Scientist: The target is biotin carboxyl carrier protein from Corynebacterium: MGKNIAEQKHKEECDKVKTMFICAPFAGIVHYHVSPGQKIATGELVASVEAVKLEAPLVAPGPGVVAVVHYEDHVDVSGGDKLLELKEAE

The starting minibinder is: SLENEIKEVAKIIAERLKDGDLSPKKIQSVVDEIKEKYGASIEVILAAIGRVLEKMALKMLENGEPPRLKIVPFTFDGNTYAFVMRVRPQ

This is the structural model for those sequences.
Amino acid sequence: MGKNIAEQKHKEECDKVKTMFICAPFAGIVHYHVSPGQKIATGELVASVEAVKLEAPLVAPGPGVVAVVHYEDHVDVSGGDKLLELKEAE
Amino acid sequence: SLENEIKEVAKIIAERLKDGDLSPKKIQSVVDEIKEKYGASIEVILAAIGRVLEKMALKMLENGEPPRLKIVPFTFDGNTYAFVMRVRPQ
Repeated sequence: MGKNIAEQKHKEECDKVKTMFICAPFAGIVHYHVSPGQKIATGELVASVEAVKLEAPLVAPGPGVVAVVHYEDHVDVSGGDKLLELKEAE
Repeated sequence: SLENEIKEVAKIIAERLKDGDLSPKKIQSVVDEIKEKYGASIEVILAAIGRVLEKMALKMLENGEPPRLKIVPFTFDGNTYAFVMRVRPQ
């Protein structure tokens, strides 16, 4: 079952909502530390990407609420993949 | 091909960022240029940025420096995207 009717009705409003996509800096395994609906503060660790030689802790660039988590925990992602969406609370 | 487009865009991005300026204004300018001149999709741009950031992180590691991760926010067609790349090891 897809999104509810309320979400479809607010399509134009969603285009104006401050949504930020947090992207993988390189290929690796994603580790999520947050779930959809969770309230996030600036600088809070939301995920990490672990590669053979690199690890990237991904921190929230601003406050918000986790709207979408794009992958399952512990799966492979590629550099540039959208890992999660943060929606500003205001 | 898509792979060839990503490689070409990554080459352009790397050239534009060779001076080490990763400020949001600089990143936005480069993204805007690629969108306008090459008609690249957001998916191509994200993948290309990921490749450039990965090379930078690996080079830092080879030079004996922990990879720096910095938040690199930019907008494309009304959405904000951020790559997390630590500025310096703590």

All structures and binding outcomes here are computed, not measured.

Scientist: What comes of Leu61Val and Val87Ala in the binder? Leu61 rests against target Lys53, while Val87 has no steady contact.

Colleague: The pair is predicted to be harmless, ranking about the same, and the starting design stays. Val61 only grazes target Lys53 and Leu54, so the leucine's contact seems dispensable.

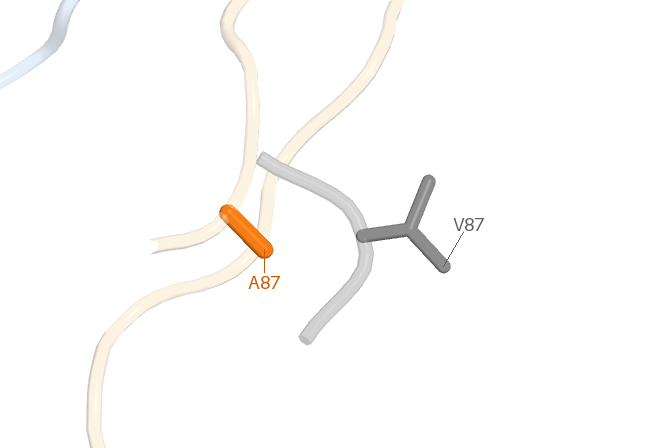
Val87Ala, with the old binder laid onto the new pose and no target residue close enough to draw; close-ups show old side chains gray, new ones orange and target residues blue. Each close-up shows one of several predicted models, with close polar atoms joined by dashes; some don't hold up in repeat predictions, and the text doesn't count them.

Scientist: And Ala57Thr, Leu69Val, Phe83Tyr and Arg86Val? Ala57 touches target Leu54, Phe83 lies against target Cys23, Ala24 and Gly80, Arg86 brushes target Pro57, and Leu69 is free of the target.

Colleague: This mutant ranks worse and is dropped. It has no reliable pose, so I can only guess that tyrosine's hydroxyl suits that nonpolar patch poorly.

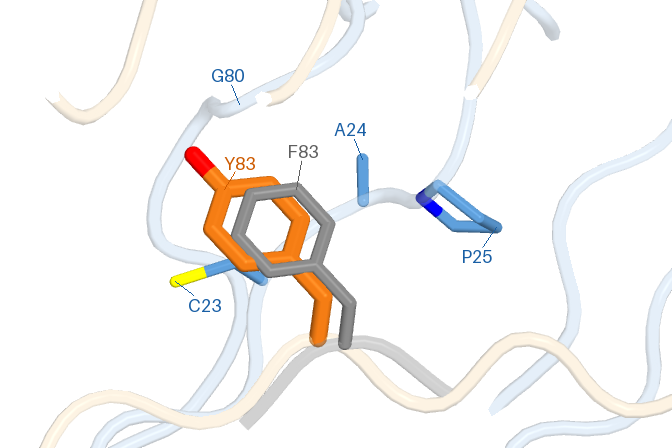
Phe83Tyr beside target Cys23, Ala24, Pro25 and Gly80.

Scientist: What about Glu54Val and Ile71Met? Glu54, in the third helix, leans on target Phe26, and Ile71, in the first strand, on target Pro61.

Colleague: They are predicted to impair binding severely, leaving the placement uncertain. Valine is shorter and less suited to a helix, but either substitution could be responsible.

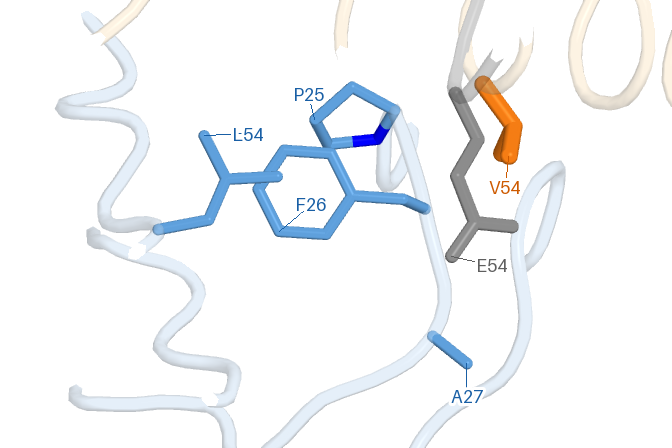
Glu54Val near target Pro25, Phe26, Ala27 and Leu54.

Scientist: Take Glu54Lys, Leu58Asn, Leu61Tyr and Ala82Asn. The helix residues cover target Phe26, Lys53 and Leu54, and Ala82 makes backbone hydrogen bonds with target Phe21 and Cys23.

Colleague: That ranks far worse, with no dependable complex. A larger polar side chain at binder position 82 may disturb the pairing of binder and target strands.

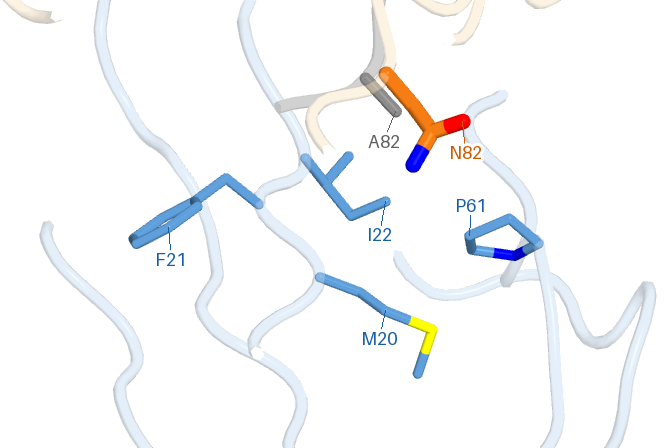
Ala82Asn with target Met20, Phe21, Ile22 and Pro61.

Scientist: How about Leu46Ala, Glu54Ile, Ala82Glu and Val84Asn? Besides the Glu54 and Ala82 contacts, Leu46 meets target Cys23, Gly80 and Lys82, and Val84 meets target Leu58.

Colleague: The set is computed to be very unfavorable, and no clear binding mode emerges. Polar groups facing a greasy surface would plausibly shed water without compensation.

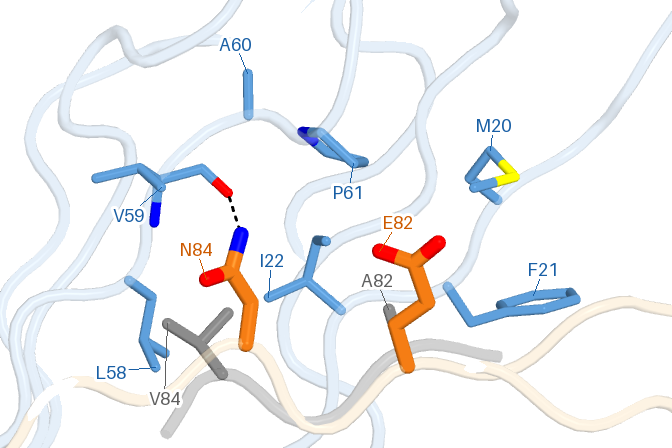
Ala82Glu and Val84Asn facing target Met20 to Ile22 and Leu58 to Pro61.

Scientist: Still on the starting design, what about Lys70Gln and Pro73Met? Both sit in the first strand, without steady target contact.

Colleague: The mutant ranks far better and becomes the best design so far. Met73 reaches target Pro61, while Gln70 makes no contact. Replacing proline also restores a backbone NH, which may steady the sheet, though the substitutions aren't tested separately.

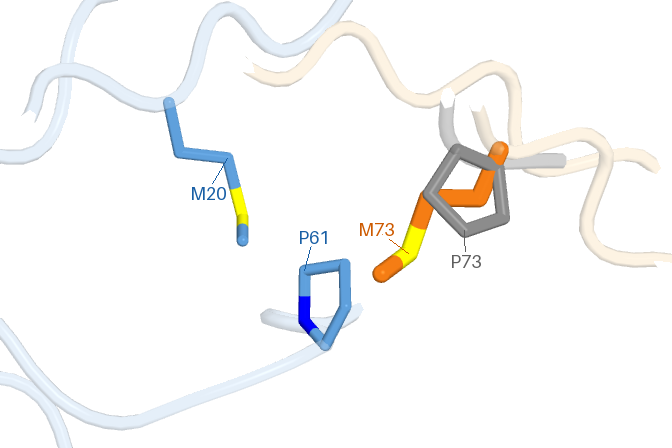
Pro73Met near target Met20 and Pro61.

Scientist: Now add Leu2Met, Pro24Glu, Leu61Val and Arg86Asn. Leu2 and Pro24 don't engage the target, Leu61 here touches target Lys53 and Leu54, and Arg86 lies on target Pro57.

Colleague: These are predicted to improve binding, and all are carried forward. Asn86 hydrogen-bonds to the backbone of target Pro57, which may explain the gain, and Val61 keeps target Leu54. Binder Leu69, Ile71 and Arg88 pick up target Val59, Pro61 and Pro57, respectively, while some contacts lapse, including Met73 with target Pro61.

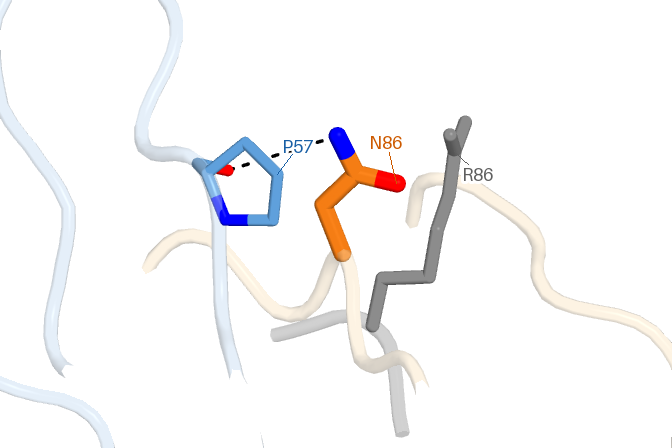
Arg86Asn beside target Pro57.

Scientist: And Lys7Arg, Lys59Arg, Met60Lys and Val87Ala on top? Only Val87 has a steady partner, target Leu54.

Colleague: They are predicted to be helpful, giving a new best design so far. Ala87 merely skims the target, Arg88 gains target Glu55, and Ala57 and Gln90 lose some packing. The contacts don't clearly explain the gain.

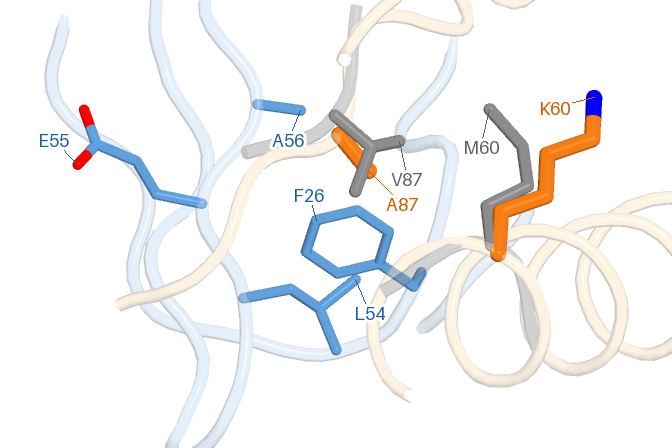
Val87Ala and Met60Lys, with target Phe26, Leu54, Glu55 and Ala56.

Scientist: What of Leu53Ala, Glu54Ser, Tyr81Phe and Ala82Lys? Leu53 grazes target Pro25, Glu54 meets target Phe26, and Tyr81 covers target Phe21 and Cys23. Ala82 now also touches target Met20.

Colleague: They are predicted to weaken binding greatly, with no trustworthy pose. Lysine may be too long and charged for alanine's place.

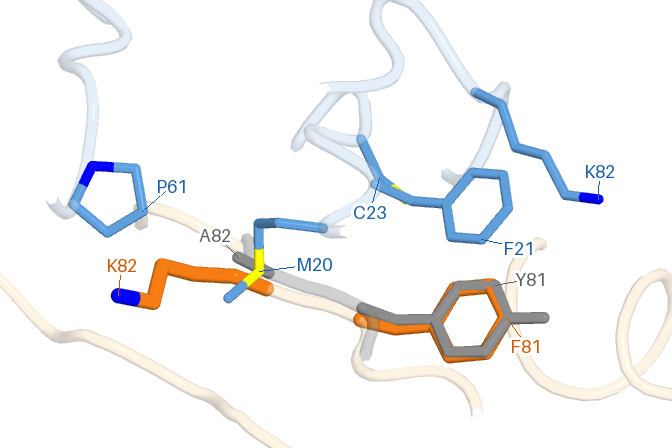
Ala82Lys and Tyr81Phe near target Met20, Phe21, Cys23, Pro61 and Lys82.

Scientist: Suppose Leu53Asn, Tyr81Arg, Ala82Gly and Ala87Gly instead? The first three have the contacts just described, and Ala87 skims target Phe26 and Leu54 to Ala56.

Colleague: This ranks far worse, and its placement is unresolved. Glycine could loosen the pairing strand, and arginine gives up an aromatic ring.

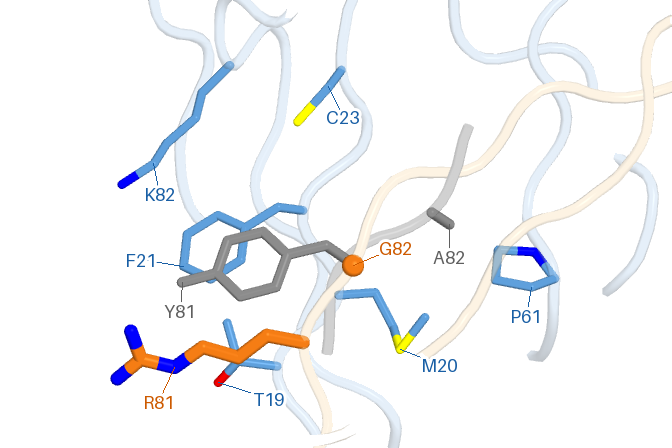
Ala82Gly and Tyr81Arg near target Thr19 to Phe21, Cys23, Pro61 and Lys82.

Scientist: How do Leu58Ile, Leu69Tyr, Ala82Val and Pro89Gln fare? Binder Leu58 touches target Leu54, Leu69 touches target Val59, Ala82 pairs with the target strand, and Pro89 brushes target Lys53 and Leu54.

Colleague: The combination is predicted to be harmful. Val82 keeps the backbone bonds and adds target Ile22 and Pro61, and Tyr69 retains its partner. Ile58 hardly reaches target Leu54, which may outweigh the added packing.

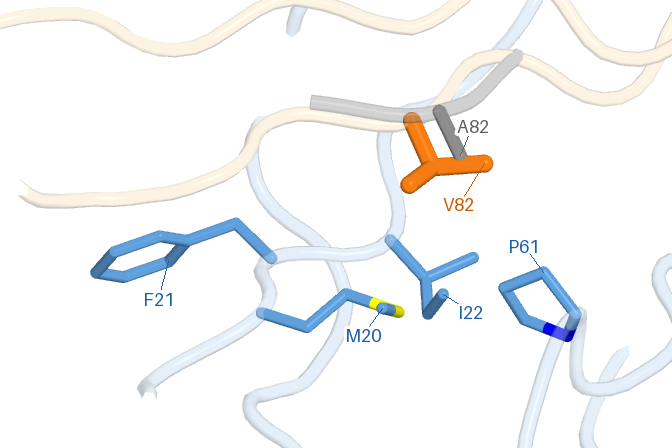
Ala82Val among target Met20, Phe21, Ile22 and Pro61.

Scientist: Consider Glu62Gln, Leu69Val, Phe83Met and Val84Leu. Glu62 forms a salt bridge with target Lys53. The others sit on the target's Val59, its Cys23, Ala24 and Gly80 patch, and its Leu58, respectively.

Colleague: That ranks far worse. Neutral Gln62 loses the bridge, shorter Val69 loses its contact, and Met83 holds only target Cys23, though Leu84 keeps its partner. The losses probably add up.

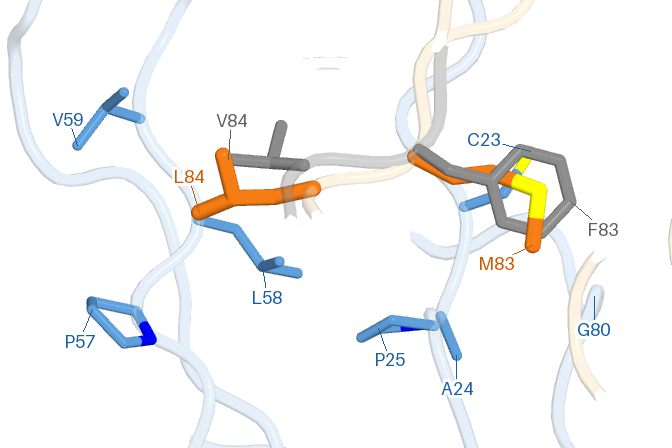
Val84Leu and Phe83Met against target Cys23 to Pro25, Pro57 to Val59 and Gly80.

Scientist: And Ile42Val, Gly50Ala, Ala82Val and Asn86Met? Ile42 has no target contact, Gly50 grazes target Pro25, Gly79 and Gly80, Ala82 touches target Met20, and Asn86 bonds to target Pro57.

Colleague: They are computed to be unfavorable. Ala50 settles on target Gly79 and Val82 again broadens its contacts, but methionine's side chain cannot replace the asparagine's hydrogen bond, a plausible cost.

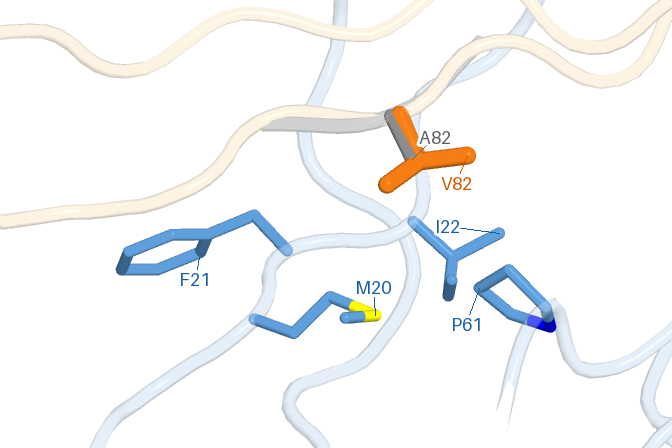
Ala82Val with target Met20, Phe21, Ile22 and Pro61.

Scientist: What about Asn79Glu and Asn86Lys? The asparagines contact target Phe21 and Pro57, respectively.

Colleague: The mutant ranks worse. Glu79 retains its contact, whereas Lys86 loses the hydrogen bond and only brushes target Glu55 to Pro57. That suggests position 86 prefers a short polar side chain.

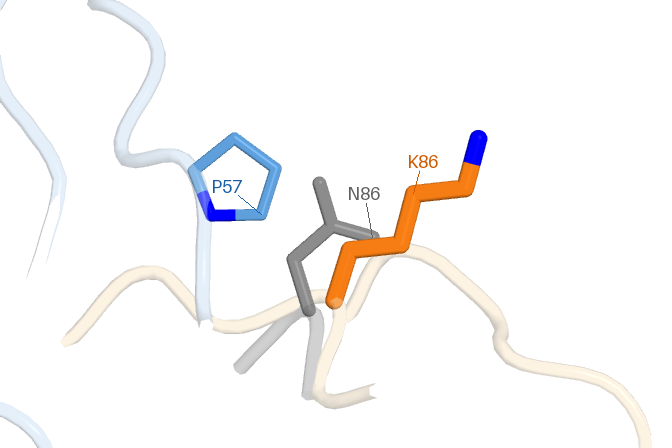
Asn86Lys near target Pro57.

Scientist: Then Leu58Tyr, Leu69Ile, Ile71Val and Phe83Val? The old residues meet the target at Leu54, Val59, Pro61 and the Cys23 patch, in that order.

Colleague: Predicted binding is much weaker. Tyr58 and Val71 keep their partners, but Ile69 loses target Val59, and Val83 trades target Ala24 and Gly80 for Pro25. Shape seems to matter as well as hydrophobicity.

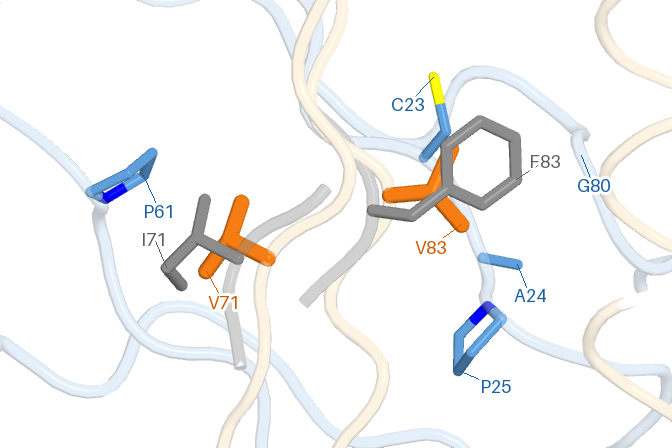
Phe83Val and Ile71Val with target Cys23 to Pro25, Pro61 and Gly80.

Scientist: What happens with Leu69Phe, Met73Ala, Ala82Ser and Met85Phe? Leu69 touches target Val59, Met73 and Ala82 both touch target Met20 in this design, and Met85 grazes target Pro25.

Colleague: They are predicted to be very harmful. Ser82 preserves the backbone bonds, but all those side-chain contacts disappear. Strand pairing apparently needs nonpolar packing around it.

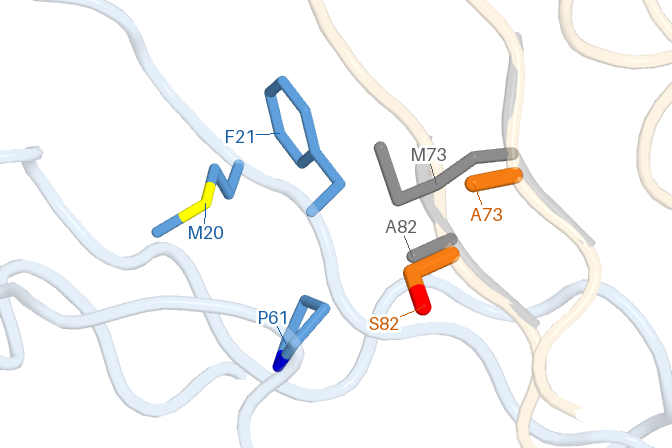
Ala82Ser and Met73Ala near target Met20, Phe21 and Pro61.

Scientist: And Ala47Ile, Glu54Val, Ile71Leu and Asn86Asp? Ala47 brushes target Gly79, and the others contact target Phe26, Pro61 and Pro57, respectively.

Colleague: This ranks far worse, without a credible pose. Every mutant replacing Glu54 does so, though always alongside other substitutions. Aspartate also lacks asparagine's side-chain hydrogen-bond donor.

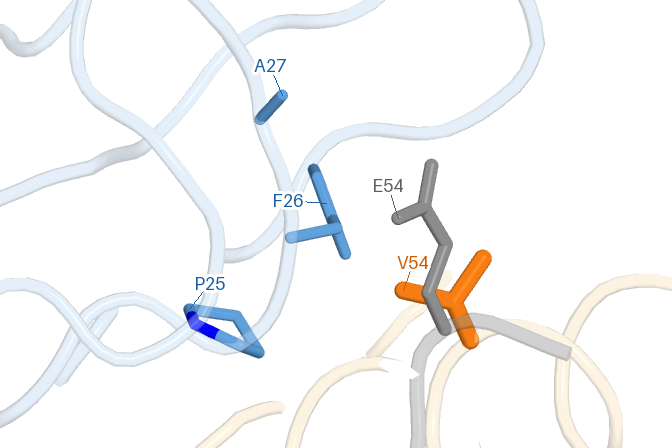
Glu54Val beside target Pro25, Phe26 and Ala27.

Scientist: How about Leu58Glu, Leu69Tyr, Phe83Leu and Val84Leu? The originals rest on the target's Leu54, Val59, Cys23 patch and Leu58.

Colleague: They are predicted to impair binding sharply. Glu58 leaves the target, Tyr69 only grazes target Pro57, and Leu83 misses target Ala24 and Gly80, while Leu84 holds on. Reduced nonpolar coverage is a likely cause.

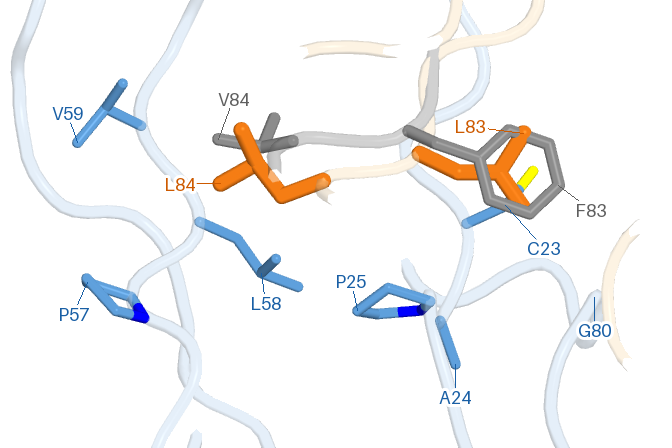
Val84Leu and Phe83Leu facing target Cys23 to Pro25, Pro57 to Val59 and Gly80.

Scientist: And Met73Lys, Tyr81Met, Asn86Val and Gln90Tyr? The first three contact the target at Met20, at Phe21 and Cys23, and at Pro57. Gln90 hydrogen-bonds to target Glu50 and the Lys53 backbone.

Colleague: The mutant ranks far worse. Lys73 loses target Met20, Met81 loses target Cys23, and Val86 packs without a hydrogen bond. Tyr90 keeps the bond to target Glu50 but not the backbone one. The damage is probably shared.

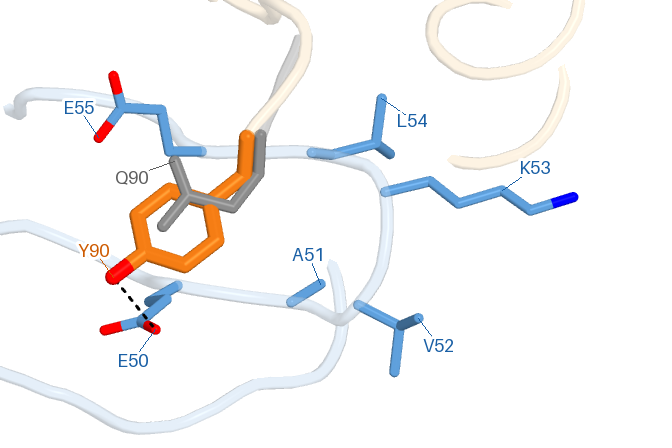
Gln90Tyr alongside target Glu50 to Glu55.

Scientist: Which design comes out best overall?

Colleague: The one combining Leu2Met, Lys7Arg, Pro24Glu, Lys59Arg, Met60Lys, Leu61Val, Lys70Gln, Pro73Met, Arg86Asn and Val87Ala. It ranks far better than the start, with a confidently predicted interface.

Its sequence is: SMENEIREVAKIIAERLKDGDLSEKKIQSVVDEIKEKYGASIEVILAAIGRVLEKMALRKVENGEPPRLQIVMFTFDGNTYAFVMNARPQ

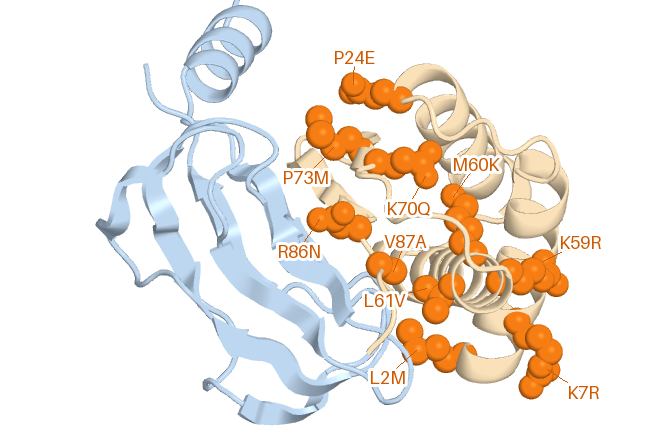
The final complex, target pale blue and binder pale orange, with side chains that differ from the start as orange spheres.

Scientist: So what does this target want from a binder?

Colleague: The predictions favor a strand, binder residues 80 to 84, pairing with the target backbone at Thr19, Phe21 and Cys23. It carries small Ala82, aromatic Tyr81 and Phe83 over target Cys23, and Val84 against target Leu58. Around it, they favor nonpolar Leu46, Leu58, Leu69, Ile71 and Met73 in the binder, meeting target Cys23, Leu54, Val59, Pro61 and Met20, respectively, with Glu54 kept against target Phe26.

Polar contacts complete the modelled interface: binder Asn86 to the backbone of target Pro57, Gln90 to target Glu50, and salt bridges from Glu62 to target Lys53 and Arg88 to target Glu55. Because substitutions come in groups, individual preferences remain inferences. Still, the predictions argue against proline at binder position 73, polar or bulky residues at 82, losing the ring at 83, and putting charge on the nonpolar contacts.